# Reading a nanobody interface on a PilZ domain

The surface this nanobody covers combines strands and loops of a PilZ domain-containing protein from Pseudomonadota, mixing hydrophobic side chains, charged groups and exposed backbone.

Target sequence: MKDTHRIEPREQVTLSLQLIGGGSGVIRDISASGLYFETDSEQQVGSLIDFEIELDTPGGPMKFKAQGQIVRIEPQGGRAGVGVKLLASRLVPVE

Starting nanobody: DVQLQASGGGSVQAGGSLRLSCVASQNIDGFLIMGWYRQVPGSQRERVALINKDNTGYAGSVEGRFTISRDNAKNSIYLQMNNLKPEDSAVYYCRALGSYDYWGQGTQVTVSS

Here is the predicted structure of the unmutated complex.
């Protein structure tokens, strides 16, 4: 464990996504081109998914609304790990 | 680790323009979102403009006057600030968000009447 006087230049962020057709997941990795999330919901490689991520940011929450294609699924201890290629997205404020 | 260097601030009269730059120490394709925030002393940082791959979002107070853009080849984002008002005076901070949350040191913008 790092000592209490060390300043961390970054903090790891835990994000969740909500699938438009129902279900949710915890995002483990995310970039401009893709993401990897864990979920209990059944998913299929090749499927298009629509989803939202709520971003808790200074100045109020934002939603990242996106469509992606599932490109990979792997077991994660009774859950599914799902790799997604981002196809389209937009940022909107939460009202 | 990742470093964000903001520059381009300065003093300008109301109605003027400035362009802010933020250079990341690594490829910005690794971030979901980058953006600009601003802070006046005694207040919380407020969101000014966000950008991901090809999408942008703006605070209502700056929409139509500010334009955010990115240049992946230079690992940079920019904020073009037109028709500046005294209420735009603040320290402007660059942010990059993905699996980690990174903040730059900030650059001062001062707009006089």
């Amino acid at each position: 464990m790092k000592d209490t006087h060390r300043i961390e230049p970054r903090e790891q962020v835990t994000l969740s996504l909500q699938l438009i057709g129902g279900g949710s997941g915890v995002i483990r990795d995310i970039s401009a081109s893709g993401l990897y999330f864990e979920t209990d919901s059944e998913q299929q490689v090749g499927s298009l998914i629509d989803f939202e991520i709520e971003l808790d940011t200074p100045g109020g929450p934002m939603k990242f609304k996106a469509q992606g294609q599932i490109v990979r699924i792997e077991p994660q201890g009774g859950r599914a790990g799902v790799g997604v290629k981002l196809l389209a997205s937009r940022l909107v404020p939460v009202e | 680790d990742v470093q964000l260097q903001a520059s381009g601030g300065g003093s300008v009269q109301a109605g003027g323009s400035l362009r802010l730059s933020c250079v990341a120490s690594q490829n910005i394709d690794g971030f979901l979102i980058m953006g600009w925030y601003r802070q006046v002393p005694g207040s919380q940082r407020e969101r000014v403009a966000l950008i991901n791959k090809d999408n942008t979002g703006y605070a209502g107070s700056v929409e139509g006057r500010f334009t955010i853009s990115r240049d992946n080849a230079k690992n940079s984002i920019y904020l073009q600030m037109n028709n500046l008002k005294p209420e735009d005076s603040a320290v402007y901070y660059c942010r990059a968000l993905g699996s980690y949350d990174y903040w730059g040191q900030g650059t001062q913008v001062t707009v006089s009447s």

All structures and binding effects here are computed, so none should be taken as a laboratory result. Numbering runs sequentially along each chain, without an antibody scheme. Mutations are always in the binder, and each variant is built on and compared with the working design, the best so far.

## Gly30Arg and Tyr100Ser

What follows from enlarging a CDR1 residue and shrinking one in CDR3?

Prediction: The pair is predicted to weaken binding. No reliable pose emerges. Gly30 only grazed the target, while Tyr100 lay against target Arg10, Glu11 and Gln12, but neither mutation can be singled out.

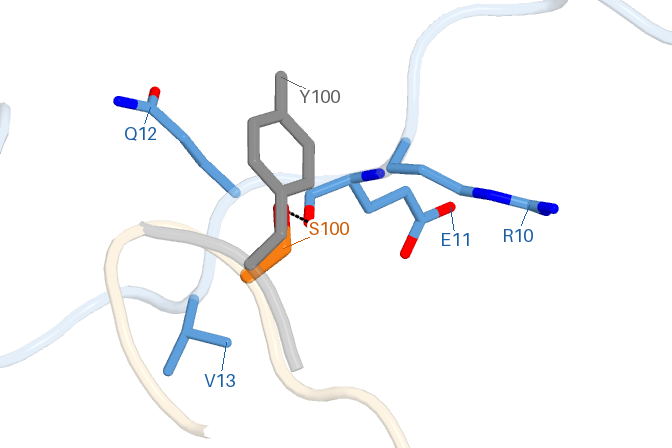
Tyr100Ser near target Arg10, Glu11 and Gln12, with the old side chain gray, the new one orange and target residues blue. Each close-up shows one of several predicted models, with close polar atoms joined by dashes; the description keeps to bonds found in a majority of the models.

## Tyr100Arg and Tyr102Pro

Can CDR3 exchange both tyrosines?

Prediction: Binding is predicted to weaken sharply. Both rings rested on target Arg10, and the variant's placement is uncertain. Arginine may repel that residue, and proline may distort the backbone.

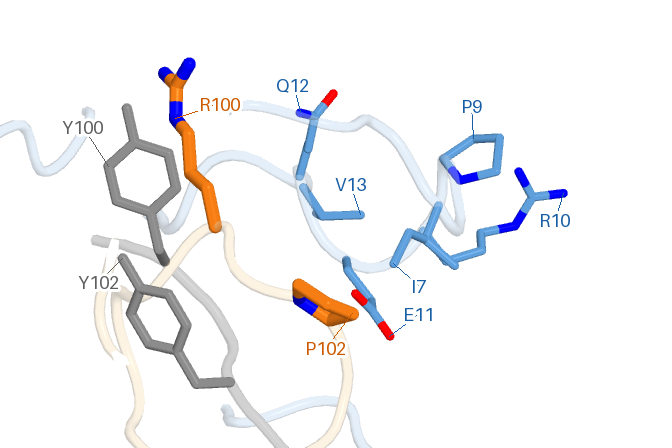
Tyr100Arg and Tyr102Pro beside target Pro9 to Val13.

## Phe31Leu and Tyr102Asn

How do smaller replacements for two rings fare?

Prediction: They are predicted to weaken binding. Phe31 in CDR1 made a backbone hydrogen bond with target Ala32, and Tyr102 touched target Arg10. Without a dependable pose, the cause stays open.

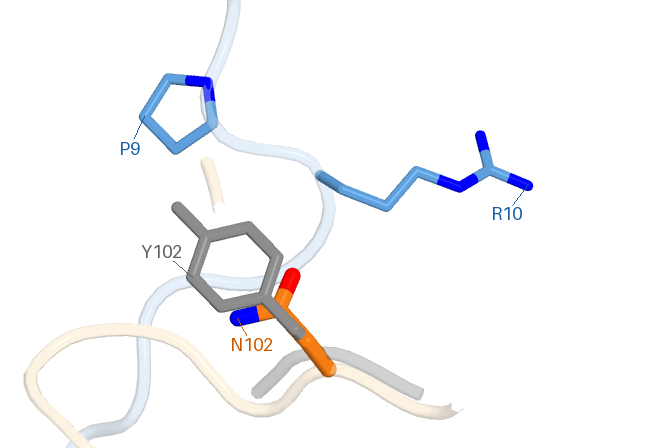
Tyr102Asn beside target Pro9 and Arg10.

## Asn55Val and Gly57Tyr

What does more hydrophobic bulk do in CDR2?

Prediction: It is predicted to strengthen binding greatly. Val55 trades asparagine's hydrogen bond to the target Ser89 backbone for packing against that residue. Tyr57 reaches target Met62, Leu91 and Pro93, where glycine had no lasting contact. Covering this nonpolar patch plausibly helps, though credit is shared. Both mutations enter the working design.

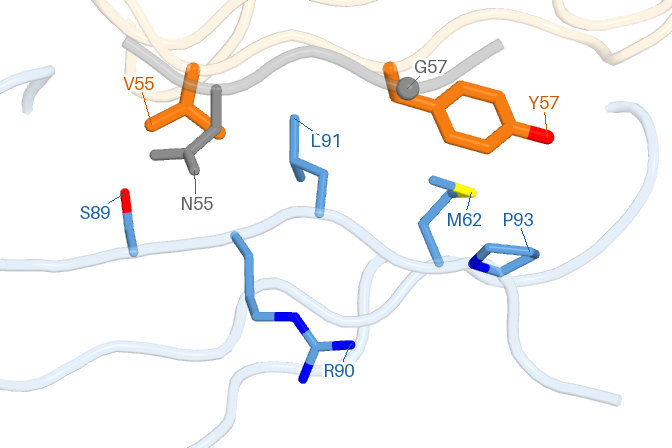
Asn55Val and Gly57Tyr with target Met62, Ser89, Arg90, Leu91 and Pro93.

## Asn52His and Tyr100Ser

What happens when CDR2 gains a ring and CDR3 loses one?

Prediction: This combination is predicted to strengthen binding. His52 keeps asparagine's contacts with the target Ala32 backbone and Phe64, adding packing on Ala32 and a hydrogen bond to target Ser89. A polar ring seems suited to this mixed site. Position 100 shifts its contact from target Gln12 to Arg10, so Tyr100Ser, earlier part of a weaker pair, can be accommodated. Both are carried forward.

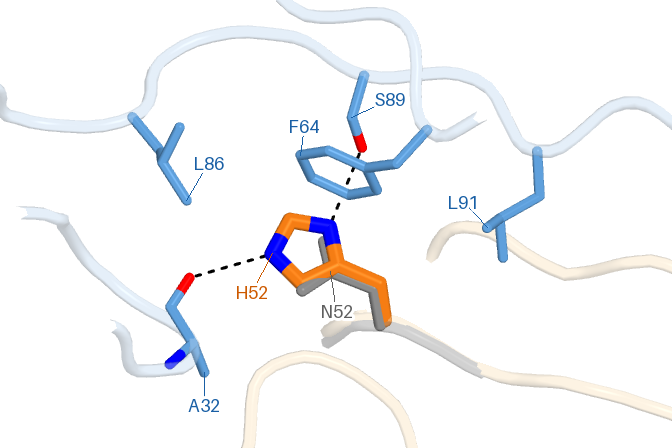
Asn52His among target Ala32, Phe64 and Ser89.

## Phe31Gly and Arg95Leu

How does the interface respond to glycine in CDR1 and leucine in CDR3?

Prediction: A large weakening of binding is predicted. Leu95 settles against target Pro58, which arginine only brushed, but the pose shifts. Binder positions 29 and 31 lose their backbone bonds to target Ala32, perhaps because glycine loosens the loop.

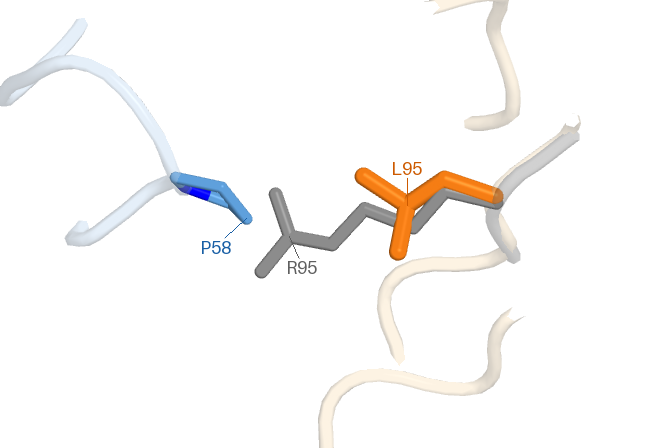
Arg95Leu near target Pro58, with the old binder overlaid on the new pose.

## Phe31Leu and Leu32Ile

Are two conservative CDR1 swaps interchangeable with the originals?

Prediction: Together they are predicted to weaken binding severely. Phe31 bonded to target Ala32, and Leu32 fitted against target Ile30, Ser31 and Phe64. No trustworthy pose remains, suggesting that shape matters here beyond hydrophobicity.

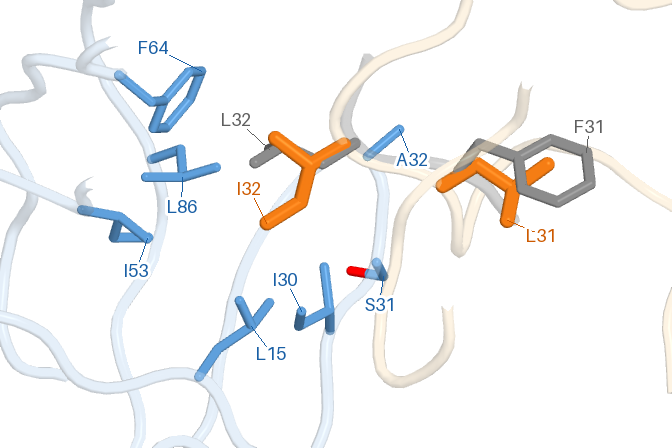
Phe31Leu and Leu32Ile near target Ile30, Ala32 and Phe64.

## Arg95Asp and Ser100Ala

What comes of reversing a charge and removing a hydroxyl in CDR3?

Prediction: Binding is predicted to weaken substantially. Asp95 makes no lasting contact, and Ala100 leaves target Arg10. Binder Asp101 gains a salt bridge to that arginine, but CDR3 loses backbone bonds to target Glu11 and Val13, which may matter more.

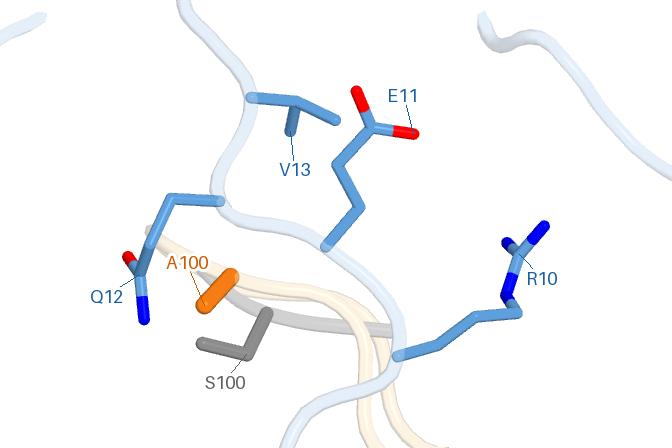
Ser100Ala beside target Arg10 to Val13.

## Ile33Tyr and Tyr102Glu

How do a larger CDR1 residue and an acidic CDR3 residue fit?

Prediction: They are predicted to weaken binding markedly. Position 33 moves from target Phe64 and Leu91 to Leu55, and CDR1 loses its backbone bonds to target Ala32, possibly through crowding. Glu102 still touches target Arg10 but lacks tyrosine's hydrogen bond to it.

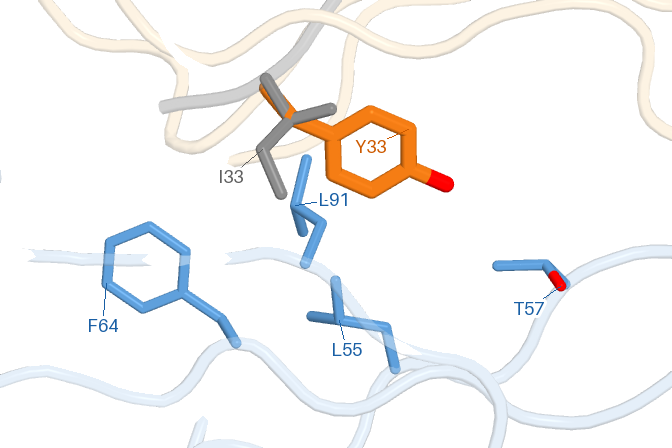
Ile33Tyr among target Leu55, Phe64 and Leu91.

## Leu32Tyr and Tyr102Asp

What if CDR1 gains a tyrosine while CDR3 gives one up?

Prediction: This is predicted to weaken binding greatly. Leu32 sat against target Ile30 and Phe64, and Tyr102 against target Arg10. The new pose is too uncertain to assign blame.

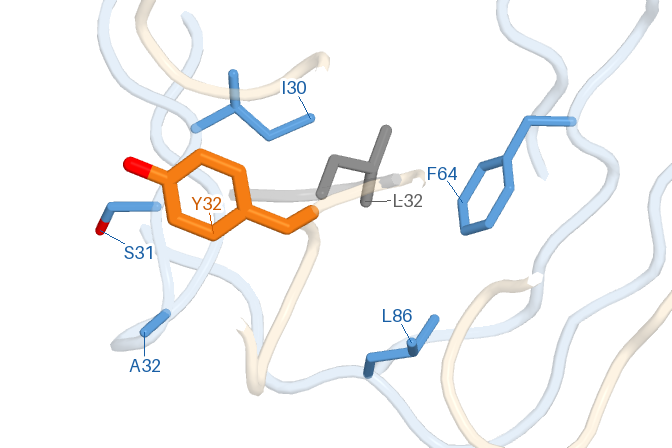
Leu32Tyr near target Ile30, Ser31 and Phe64.

## Phe31His and Gly98Lys

What do more polar side chains bring to CDR1 and CDR3?

Prediction: Binding is predicted to weaken considerably. His31 loses the backbone bond to target Ala32, and Lys98, like glycine, only skims the target. Binder Ser99 also releases target Asp29, so the added charge may disturb its neighbor.

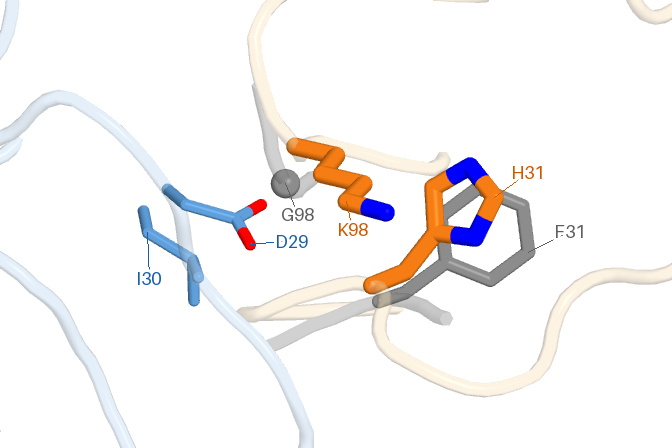
Gly98Lys and Phe31His with target Asp29 and Ile30.

## Gly30Tyr and Arg95Ser

Does size matter at two lightly engaged positions?

Prediction: Binding is predicted to stay about the same. Tyr30 grazes target Ile30 and Ser31 as glycine did, and Ser95 gives up only faint contacts. Binder Ser99 loses hydrogen bonds, a change the outcome does not reflect. Neither mutation is kept.

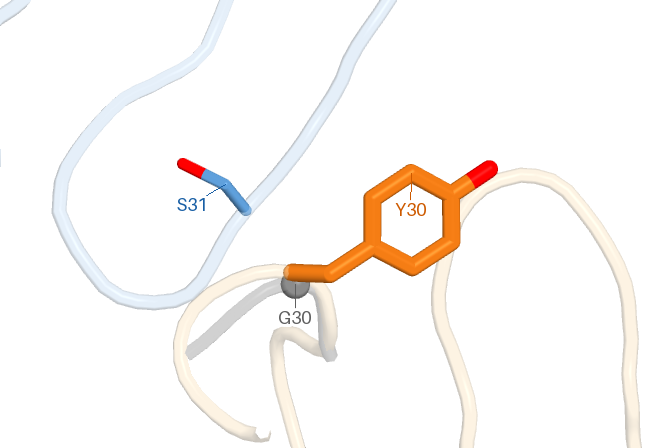
Gly30Tyr beside target Ser31.

## Asp29Glu and Leu32Arg

How does CDR1 take two long, charged side chains?

Prediction: They are predicted to weaken binding drastically. Binder Asp29 bonded to the target Ala32 backbone, and no convincing pose survives. Arginine at 32 may be costly beside hydrophobic target Ile30 and Phe64.

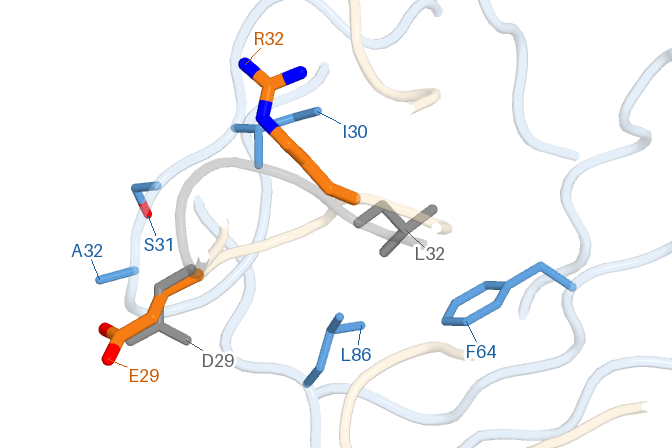
Leu32Arg and Asp29Glu near target Ile30, Ala32 and Phe64.

## Gly30Lys and Tyr102Phe

What changes with an added lysine and a missing hydroxyl?

Prediction: Little change in binding is predicted. Lys30 remains peripheral, while Phe102 exchanges its contacts with target Arg10 for packing on Pro9. The ring may therefore matter more than its hydroxyl. The working design stands.

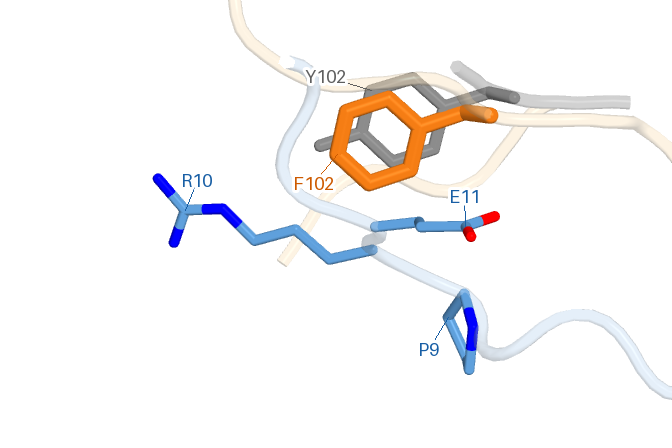
Tyr102Phe beside target Pro9, Arg10 and Glu11.

## Ser99Asn and Asp101Ser

What do two neutral, polar replacements do in CDR3?

Prediction: They are predicted to strengthen binding. Asn99 keeps hydrogen bonds to target Asp29 and the Ile30 backbone, though the backbone bond to target Val13 goes. Ser101 preserves the backbone pairing with target Glu11 while removing a nearby negative charge, plausibly relieving repulsion. Both join the working design.

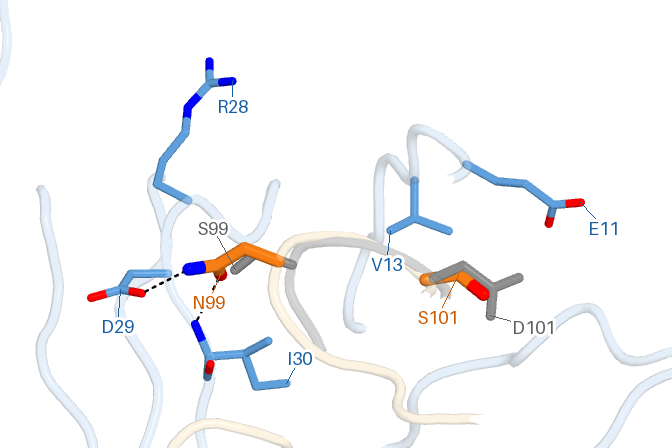
Ser99Asn and Asp101Ser with target Glu11, Val13, Asp29 and Ile30.

## Leu32Tyr and Leu97Val

What happens when one leucine grows and another shrinks?

Prediction: Binding is predicted to hold roughly steady. Tyr32 keeps target Ile30 and Phe64 and reaches Ile53, while Val97 in CDR3 keeps target Leu55 but loses Val13. Binder Arg95 gains a salt bridge to target Glu11, and Phe31 loses its backbone bond. Tyrosine can thus fit at 32 in this setting, but the pair is not adopted.

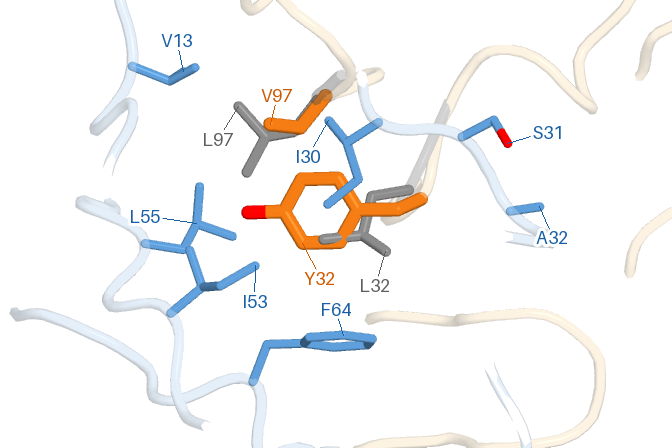
Leu32Tyr and Leu97Val among target Val13, Ile30, Ile53, Leu55 and Phe64.

## Leu97Pro and Asn99Asp

How does CDR3 respond to a proline and an acid?

Prediction: These are predicted to weaken binding sharply. The pose shifts, Pro97 leaves target Val13 and Leu55, and Asp99 loses the bonds to target Asp29 and Ile30. Repulsion between the aspartates and proline's rigidity are both plausible causes.

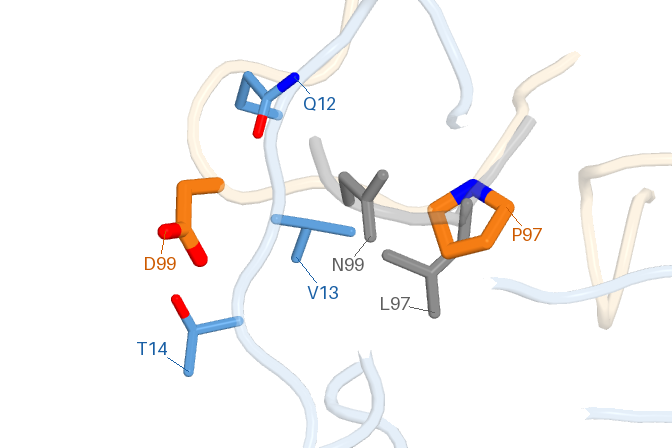
Asn99Asp and Leu97Pro near target Gln12, Val13 and Thr14, with the old binder overlaid on the new pose.

## What this target wants

The best design carries Asn52His, Asn55Val, Gly57Tyr, Ser99Asn, Tyr100Ser and Asp101Ser. It is predicted to bind far more strongly than the start, with a confidently modelled interface.

Final nanobody: DVQLQASGGGSVQAGGSLRLSCVASQNIDGFLIMGWYRQVPGSQRERVALIHKDVTYYAGSVEGRFTISRDNAKNSIYLQMNNLKPEDSAVYYCRALGNSSYWGQGTQVTVSS

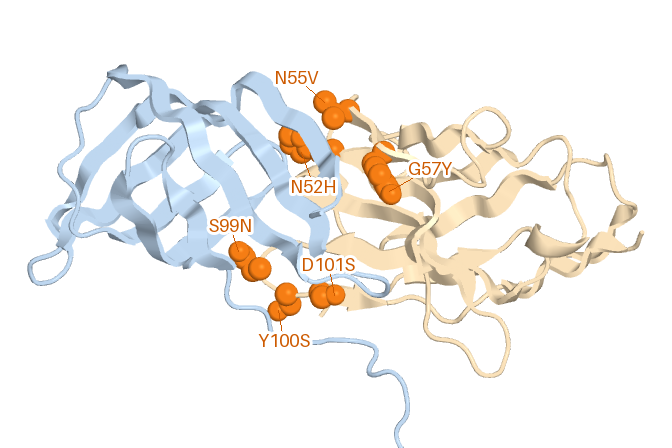
The final complex, with the target pale blue, the binder pale orange and side chains that differ from the start as orange spheres.

Because mutations came in pairs, individual preferences are inferences. In CDR1, the predictions favor Asp29 and Phe31, whose backbones bond to target Ala32, with hydrophobic Leu32 and Ile33 against target Phe64 and Leu91. Position 30 tolerates variety. In CDR2, they favor a polar ring at 52, valine at 55 and an aromatic at 57 over target Met62 and Pro93.

In CDR3, they favor a hydrophobic residue at 97, a neutral hydrogen-bonding one at 99 facing target Asp29, serines at 100 and 101, and an aromatic at 102. Framework Tyr37, Arg45, Arg47 and Trp103, never varied, hold the target loop around Pro58.

The predictions argue against replacing binder Phe31, placing charge at 32, enlarging 33, putting proline in CDR3, or setting acids beside target Glu11 and Asp29.